Editing a nanobody against a TetR family regulator

The surface this nanobody covers is a patch of helices and adjoining loops on a TetR family transcriptional regulator from Alphaproteobacteria. Charged side chains dominate it, with a few nonpolar ones among them. The structures and binding outcomes described here are all computed predictions, and none has been measured.

Target sequence: MSETLQVPGLPPGLTPARRTQAERSDESGRRLLDATAKVVAEGGVSAATFEAIGRSAGYSRGLATQKFGSKDGLIEALIADLQERQAQMLVLHHIDDRPGLEAVLAYVDLYLSHLREEQATRAYFMLLAGAVADASPLRAAFARTHEAVKARLAELVMRGQAEGGIRREIDPQSAALMVGGLLLGLSVQWLVDPDIDLDAIRRTSLDTLRLAFAPGPATEHA

Starting nanobody sequence: EVQLLESGGGEVQPGGSLRLSCAASGFTLSSYFMSWYRQAPGKQREWVSTINTEGRTYYAESVKGRFTISRDNAKNTLYLQMSSLRAEDTAVYYCAAYRYDRTRGKPTDYWGQGTLVTVKP

Predicted starting complex, target first:
Amino acid sequence: MSETLQVPGLPPGLTPARRTQAERSDESGRRLLDATAKVVAEGGVSAATFEAIGRSAGYSRGLATQKFGSKDGLIEALIADLQERQAQMLVLHHIDDRPGLEAVLAYVDLYLSHLREEQATRAYFMLLAGAVADASPLRAAFARTHEAVKARLAELVMRGQAEGGIRREIDPQSAALMVGGLLLGLSVQWLVDPDIDLDAIRRTSLDTLRLAFAPGPATEHA
Amino acid sequence: EVQLLESGGGEVQPGGSLRLSCAASGFTLSSYFMSWYRQAPGKQREWVSTINTEGRTYYAESVKGRFTISRDNAKNTLYLQMSSLRAEDTAVYYCAAYRYDRTRGKPTDYWGQGTLVTVKP
Repeated sequence: MSETLQVPGLPPGLTPARRTQAERSDESGRRLLDATAKVVAEGGVSAATFEAIGRSAGYSRGLATQKFGSKDGLIEALIADLQERQAQMLVLHHIDDRPGLEAVLAYVDLYLSHLREEQATRAYFMLLAGAVADASPLRAAFARTHEAVKARLAELVMRGQAEGGIRREIDPQSAALMVGGLLLGLSVQWLVDPDIDLDAIRRTSLDTLRLAFAPGPATEHA
Repeated sequence: EVQLLESGGGEVQPGGSLRLSCAASGFTLSSYFMSWYRQAPGKQREWVSTINTEGRTYYAESVKGRFTISRDNAKNTLYLQMSSLRAEDTAVYYCAAYRYDRTRGKPTDYWGQGTLVTVKP
């Protein structure tokens, strides 16, 4: 399923004078997800018990069980939420208003610019490492999320190919996976060694992708 | 056998409107990125508009707000509604279908023969 840009929008400055039951339920779910990310980032996946998460969010563990069913259900929801946050950032920065090549490059630029937001990045990769190491249902949640990102990037590549800004010889699916792999790999490198020069890597990545994707200068002319 | 057949071109006064049609056969057009391109005399072919497999639409800056791409899946037909036409819109307009065929490791790219749109000065 695609990661949609039909976002209701991140409501900046939520200030409800009167709240429905649905709005109240969304607020507690949001707080539980934020607490889960914090607990995972600080103490790893094993520290993410309903008791610890509830204490961190100011809610009972019964509420967490009611909303998410299980620890795996809560962590699946967190994985989806972290990806949705990134998707909303793409909308906020007008990725769809750009030519396809420029949109791919802006996607990469935005991703690397937000890499320094340590809690969400750390939580995501701690969860991913656990899913890779174990035969767990979390692999399916990551697979769904990564497929949505791949589909989004492939769409941008195909748009660039239609526009004439990206060469048509590139398989859009493979290109999307390559870009996604680059971003995941750079994230891990930075988390292991925060002293690496992200600005230099960002510039090199953008220059390399532009060179690889842009059509050649000398083509058959009419 | 795959075919794309454009129709609806003709002469129009500046500010006028035309609707182009592209009837597809031999494939289901909603499974492809469907596009309109145009080529004015002495110029390179340029992209005009695309509708993707999910129905999202994209436009070149030069035609935004004046042209609307759409499709009718039941008729397997692509459309381009053109309004507020200008002299620079004079061109042969082509319908195209694009999809990357991973089995063959190369693009599938179908083109129509084109329909001429002339906007009189």

Numbering runs sequentially along each chain and follows no antibody scheme. In CDR1, binder F33 lies against target E155 and M158. In CDR2, binder N52, R56 and Y58 meet target E155, D96 and R159, respectively. In CDR3, binder Y98, Y100, R102 and D109 reach from target M158 to Q173. From the framework, Y37 hydrogen bonds to target A162 and R168, and W47 rests on target E163.

Each variant is made from the best design so far, and every edited position belongs to the binder.

The first variant changes S to L at position 35, Y to L at 98, Y to M at 100 and D to L at 109. Predicted binding falls sharply from the start. No reliable pose emerges, so only the old contacts offer clues. Leucine can reproduce neither the hydrogen bond from Y98 to target Q161 nor the salt bridge from D109 to target R168, though no single edit can be blamed.

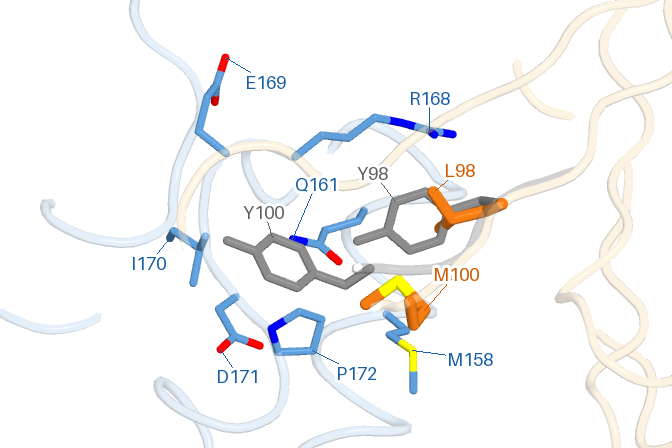
Y to M at 100 and Y to L at 98 are overlaid on the earlier pose near target Q161, R168 and P172, with old side chains gray, new ones orange and target residues blue. Here and below, any dashes link polar atoms that lie close in one sampled model; only those that persist from model to model count as bonds in the text.

Next come Y to R at position 58 and Y to F at 100. This variant looks like a better binder than the start in the prediction. R58 keeps the tyrosine's contact with target R159, despite their like charges, and adds a salt bridge to target E163 and a hydrogen bond to the backbone of target R98. F100 covers target I170, D171 and P172 as Y100 did. The new polar contacts are a plausible explanation, but the edits are not tested separately. Both carry forward.

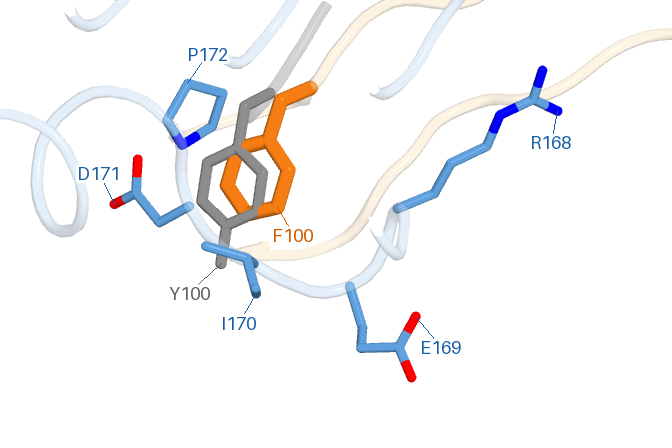
Y to F at 100 is shown beside target I170, D171 and P172.

Another variant combines F to Q at position 33, S to V at 35, R to T at 58 and Y to E at 98. Its modelled interface is far worse than that of the best design so far, and its placement is uncertain. It removes aromatic rings from the target helix around M158 and A162, and threonine cannot keep the salt bridge to target E163. Any of these losses could matter.

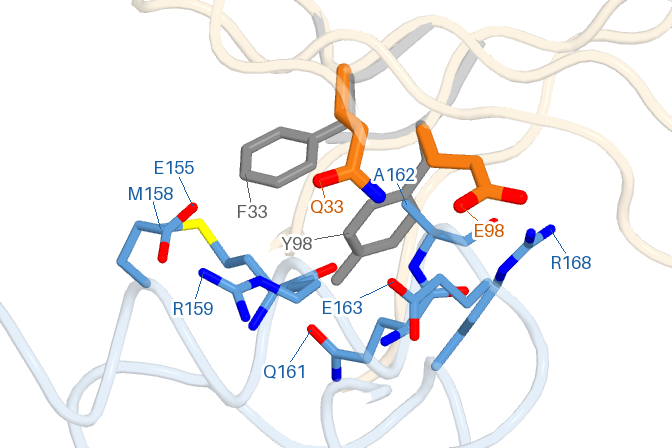
F to Q at 33 and Y to E at 98 are overlaid on the earlier pose near target M158, Q161 and A162.

With S to N at position 35 and P to V at 107, the nanobody is expected to bind less avidly than the best design so far. Residue 35 only grazes target A162 either way. In CDR3, P107 rests on target R168, whereas valine just brushes target P172. Binder F100 also trades target I170 for M158, and binder F33 loses target A162, suggesting a less favorable seating.

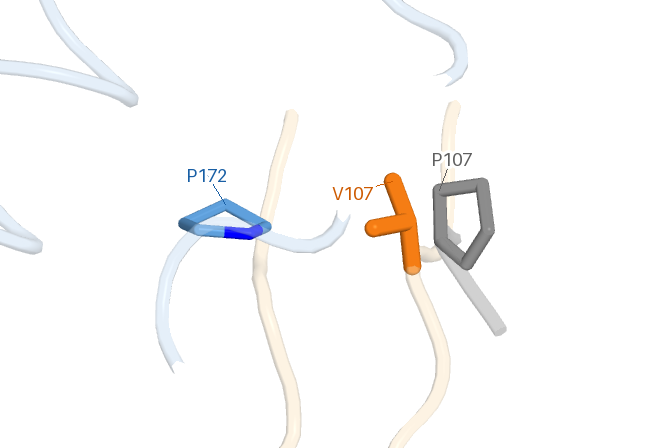
P to V at 107 is shown near target P172, with the old binder overlaid on the new pose.

The next edits are F to L at position 33, Y to E at 98, F to L at 100 and D to G at 109. The computed outcome is a large loss of binding, without a dependable pose. Three aromatic rings leave the interface along with the salt bridge to target R168, so both packing and charge pairing may suffer.

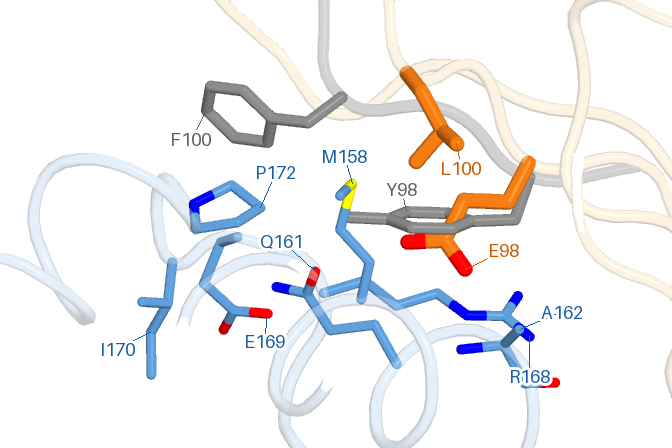
Y to E at 98 and F to L at 100 are overlaid on the earlier pose near target Q161, R168 and P172.

A further variant changes T to W at position 50, R to N at 58, F to V at 100 and R to Y at 102. Predicted binding drops steeply, and the new contacts cannot be assigned. Tryptophan may crowd the spot where T50, in CDR2, skims target A162 and E163. Replacing the arginines also removes salt bridges to target E163 and D171.

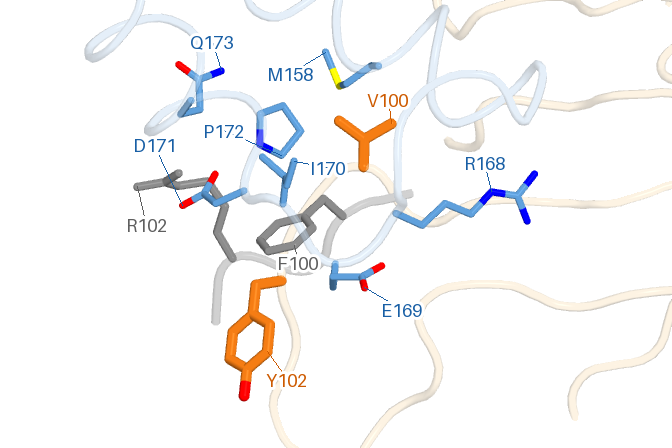
F to V at 100 and R to Y at 102 are overlaid on the earlier pose near target D171, P172 and Q173.

Now consider P to T at position 107 alone. As modelled, this variant looks like a much worse binder than the best design so far, with no trustworthy pose. Proline lies against target R168 and restricts the backbone, so in this particular sequence it may help hold CDR3 in shape.

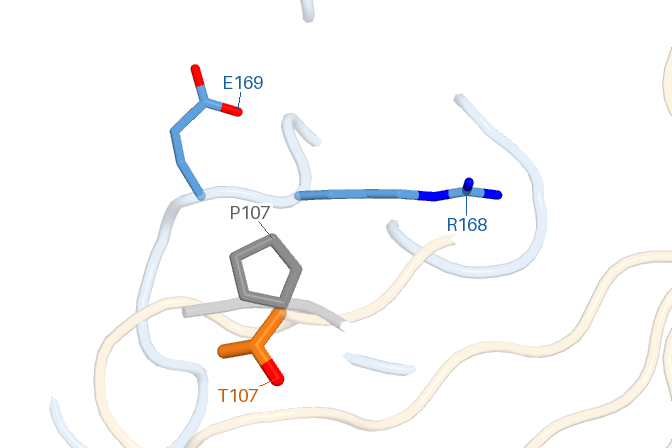
P to T at 107 is overlaid on the earlier pose beside target R168 and E169.

The following variant carries F to K at position 33, Y to N at 98, F to Q at 100 and P to W at 107. Its predicted interface is far poorer than that of the best design so far, and no clear arrangement emerges. Polar side chains replace the rings that cover target M158, A162 and P172, probably a poor match for those nonpolar residues. Tryptophan also adds bulk where proline meets target R168.

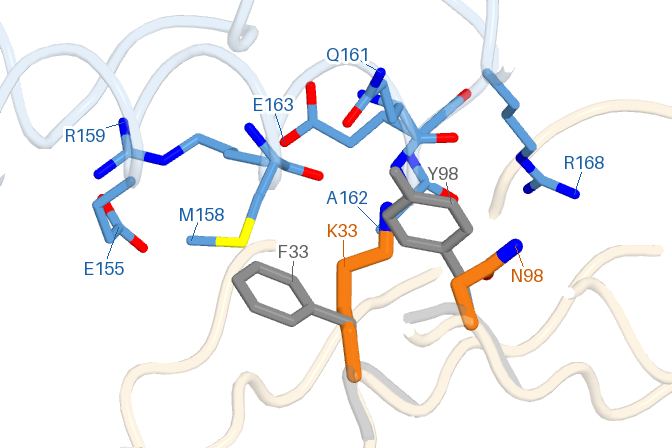
F to K at 33 and Y to N at 98 are overlaid on the earlier pose near target M158, R159 and Q161.

With Y to M at position 98, the nanobody is expected to bind more avidly than the best design so far. Tyrosine hydrogen bonds to target Q161 and lies against Q161, A162 and R168. Methionine gives up that bond and the R168 contact, keeps the other packing and reaches target M158. A flexible nonpolar chain seems to fit this helix well enough to outweigh the lost bond. The edit is kept.

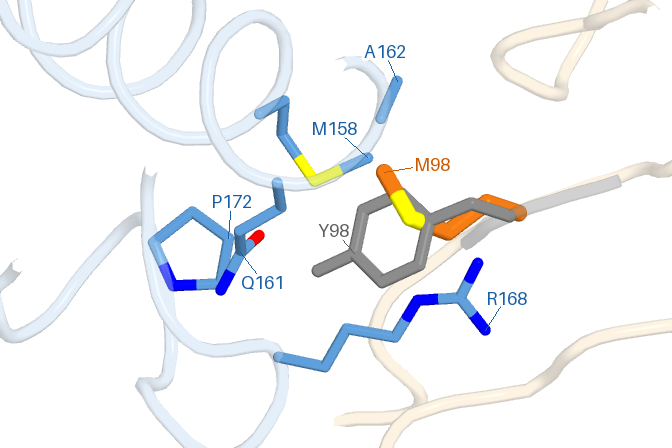
Y to M at 98 is shown among target M158, Q161, A162 and R168.

Next are F to V at position 33, R to Y at 58, M to F at 98 and F to Y at 100. The predicted result is a large loss of binding, with the pose unresolved. Positions 58 and 100 return to their starting residues, which forfeits the salt bridge to target E163. Valine may be too short to cover target M158, and phenylalanine may fit the helix less readily than methionine.

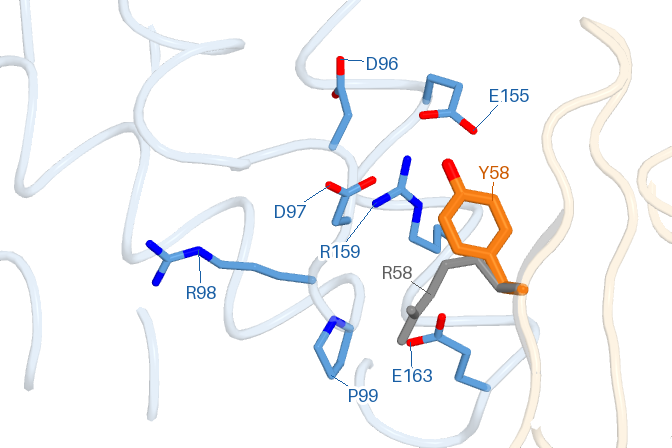
R to Y at 58 is overlaid on the earlier pose near target D97, R159 and E163.

Another variant makes F to S at position 33, F to Y at 100, R to Y at 102 and K to R at 106. Computed binding goes down sharply, and the nanobody has no convincing placement. Beforehand, K106 has no stable partner, R102 touches target Q173, and F33 covers target E155 and M158. Losing that ring is a reasonable suspect, although this variant does not isolate it.

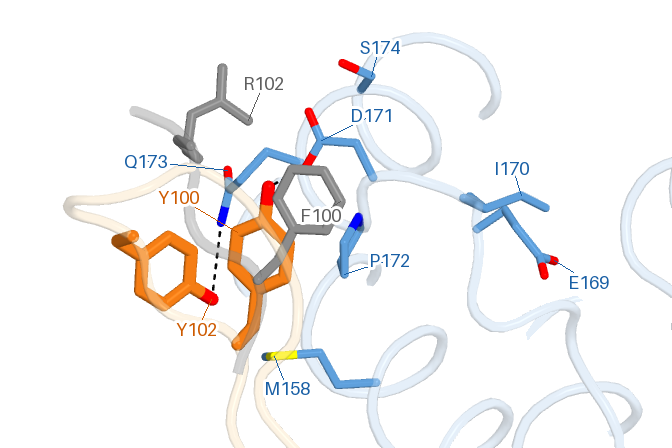
F to Y at 100 and R to Y at 102 are shown near target D171, P172 and Q173.

Now take R to H at position 56, F to Y at 100, R to L at 104 and P to T at 107. In the prediction, this looks like a better binder than the best design so far. T107 still lies against target R168, and adds a hydrogen bond to target Q161 and a backbone-to-backbone bond with R168. H56 only brushes target D96, but replaces a positive charge close to target R159. Y100 keeps target D171 and P172 while losing I170, and residue 104 has no lasting contact either way.

All four edits carry forward. Since threonine at 107 alone brings a large predicted loss, its effect evidently depends on the accompanying edits. Reduced repulsion or a differently seated CDR3 may help, but the contacts do not settle which.

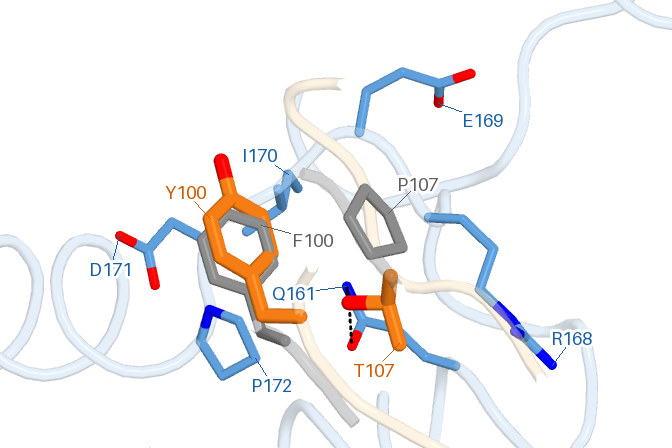
F to Y at 100 and P to T at 107 are shown with target Q161, R168, D171 and P172.

The next variant pairs F to S at position 33 with S to T at 35. Its modelled interface is far worse than that of the best design so far. F33 spreads over target E155, M158 and R159, while serine makes no persistent contact. Residue 35 grazes target A162 before and after, so the missing ring is the likelier cause, though both edits could contribute.

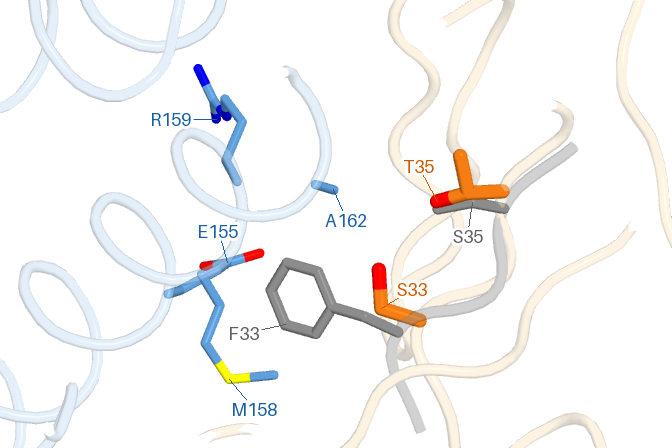
F to S at 33 and S to T at 35 are shown near target E155, M158, R159 and A162.

With R to L at position 58, the nanobody is expected to bind much less avidly than the best design so far. Leucine still touches target R159 but loses the salt bridge to E163, the hydrogen bond to the D97 backbone and the contact with P99. Those interactions appear to be worth much more than relief from the like charge of target R159.

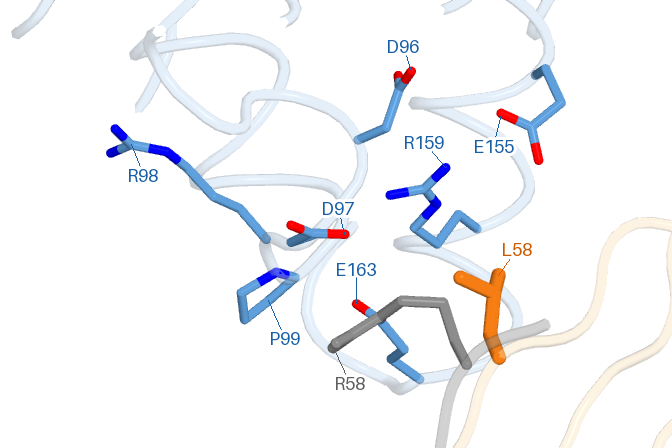
R to L at 58 is shown among target D97, P99, R159 and E163.

The best design overall differs from the start by R to H at position 56, Y to R at 58, Y to M at 98, R to L at 104 and P to T at 107, with position 100 back at tyrosine. It is predicted to bind far better than the start, and its modelled interface is confident.

Final sequence: EVQLLESGGGEVQPGGSLRLSCAASGFTLSSYFMSWYRQAPGKQREWVSTINTEGHTRYAESVKGRFTISRDNAKNTLYLQMSSLRAEDTAVYYCAAMRYDRTLGKTTDYWGQGTLVTVKP

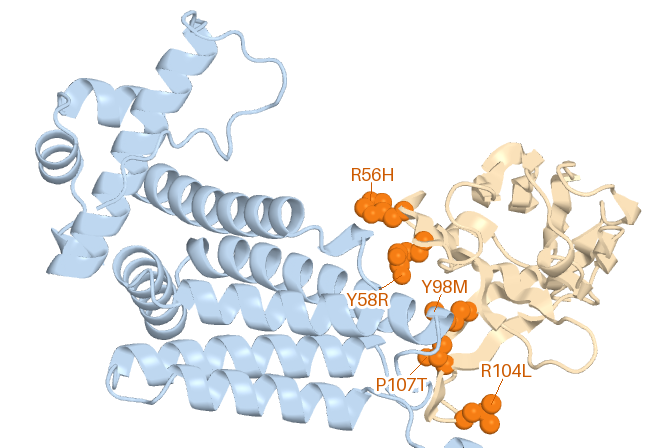
The whole final complex is shown with the target pale blue, the binder pale orange and the side chains that differ from the start as orange spheres.

Against this target, the predictions favor nonpolar cover for the helix around target M158 and A162, supplied by phenylalanine at binder position 33 and methionine at 98. They favor arginine at 58, which reaches both target E163 and the backbone near target D97. At 100, either phenylalanine or tyrosine can cover target D171 and P172. Threonine at 107 bonds to target Q161 and R168, but is favored only in the company of H56, Y100 and L104. Binder D109 pairs with target R168, and the unedited framework residues Y37 and W47 sit against target A162 and E163.

The predictions argue against removing the positive charge at 58 or stripping several aromatic contacts at once. Every variant that replaces F33 or D109, edits S35, or puts glutamate or asparagine at 98 also fares worse, though always alongside other edits, so those warnings are less certain.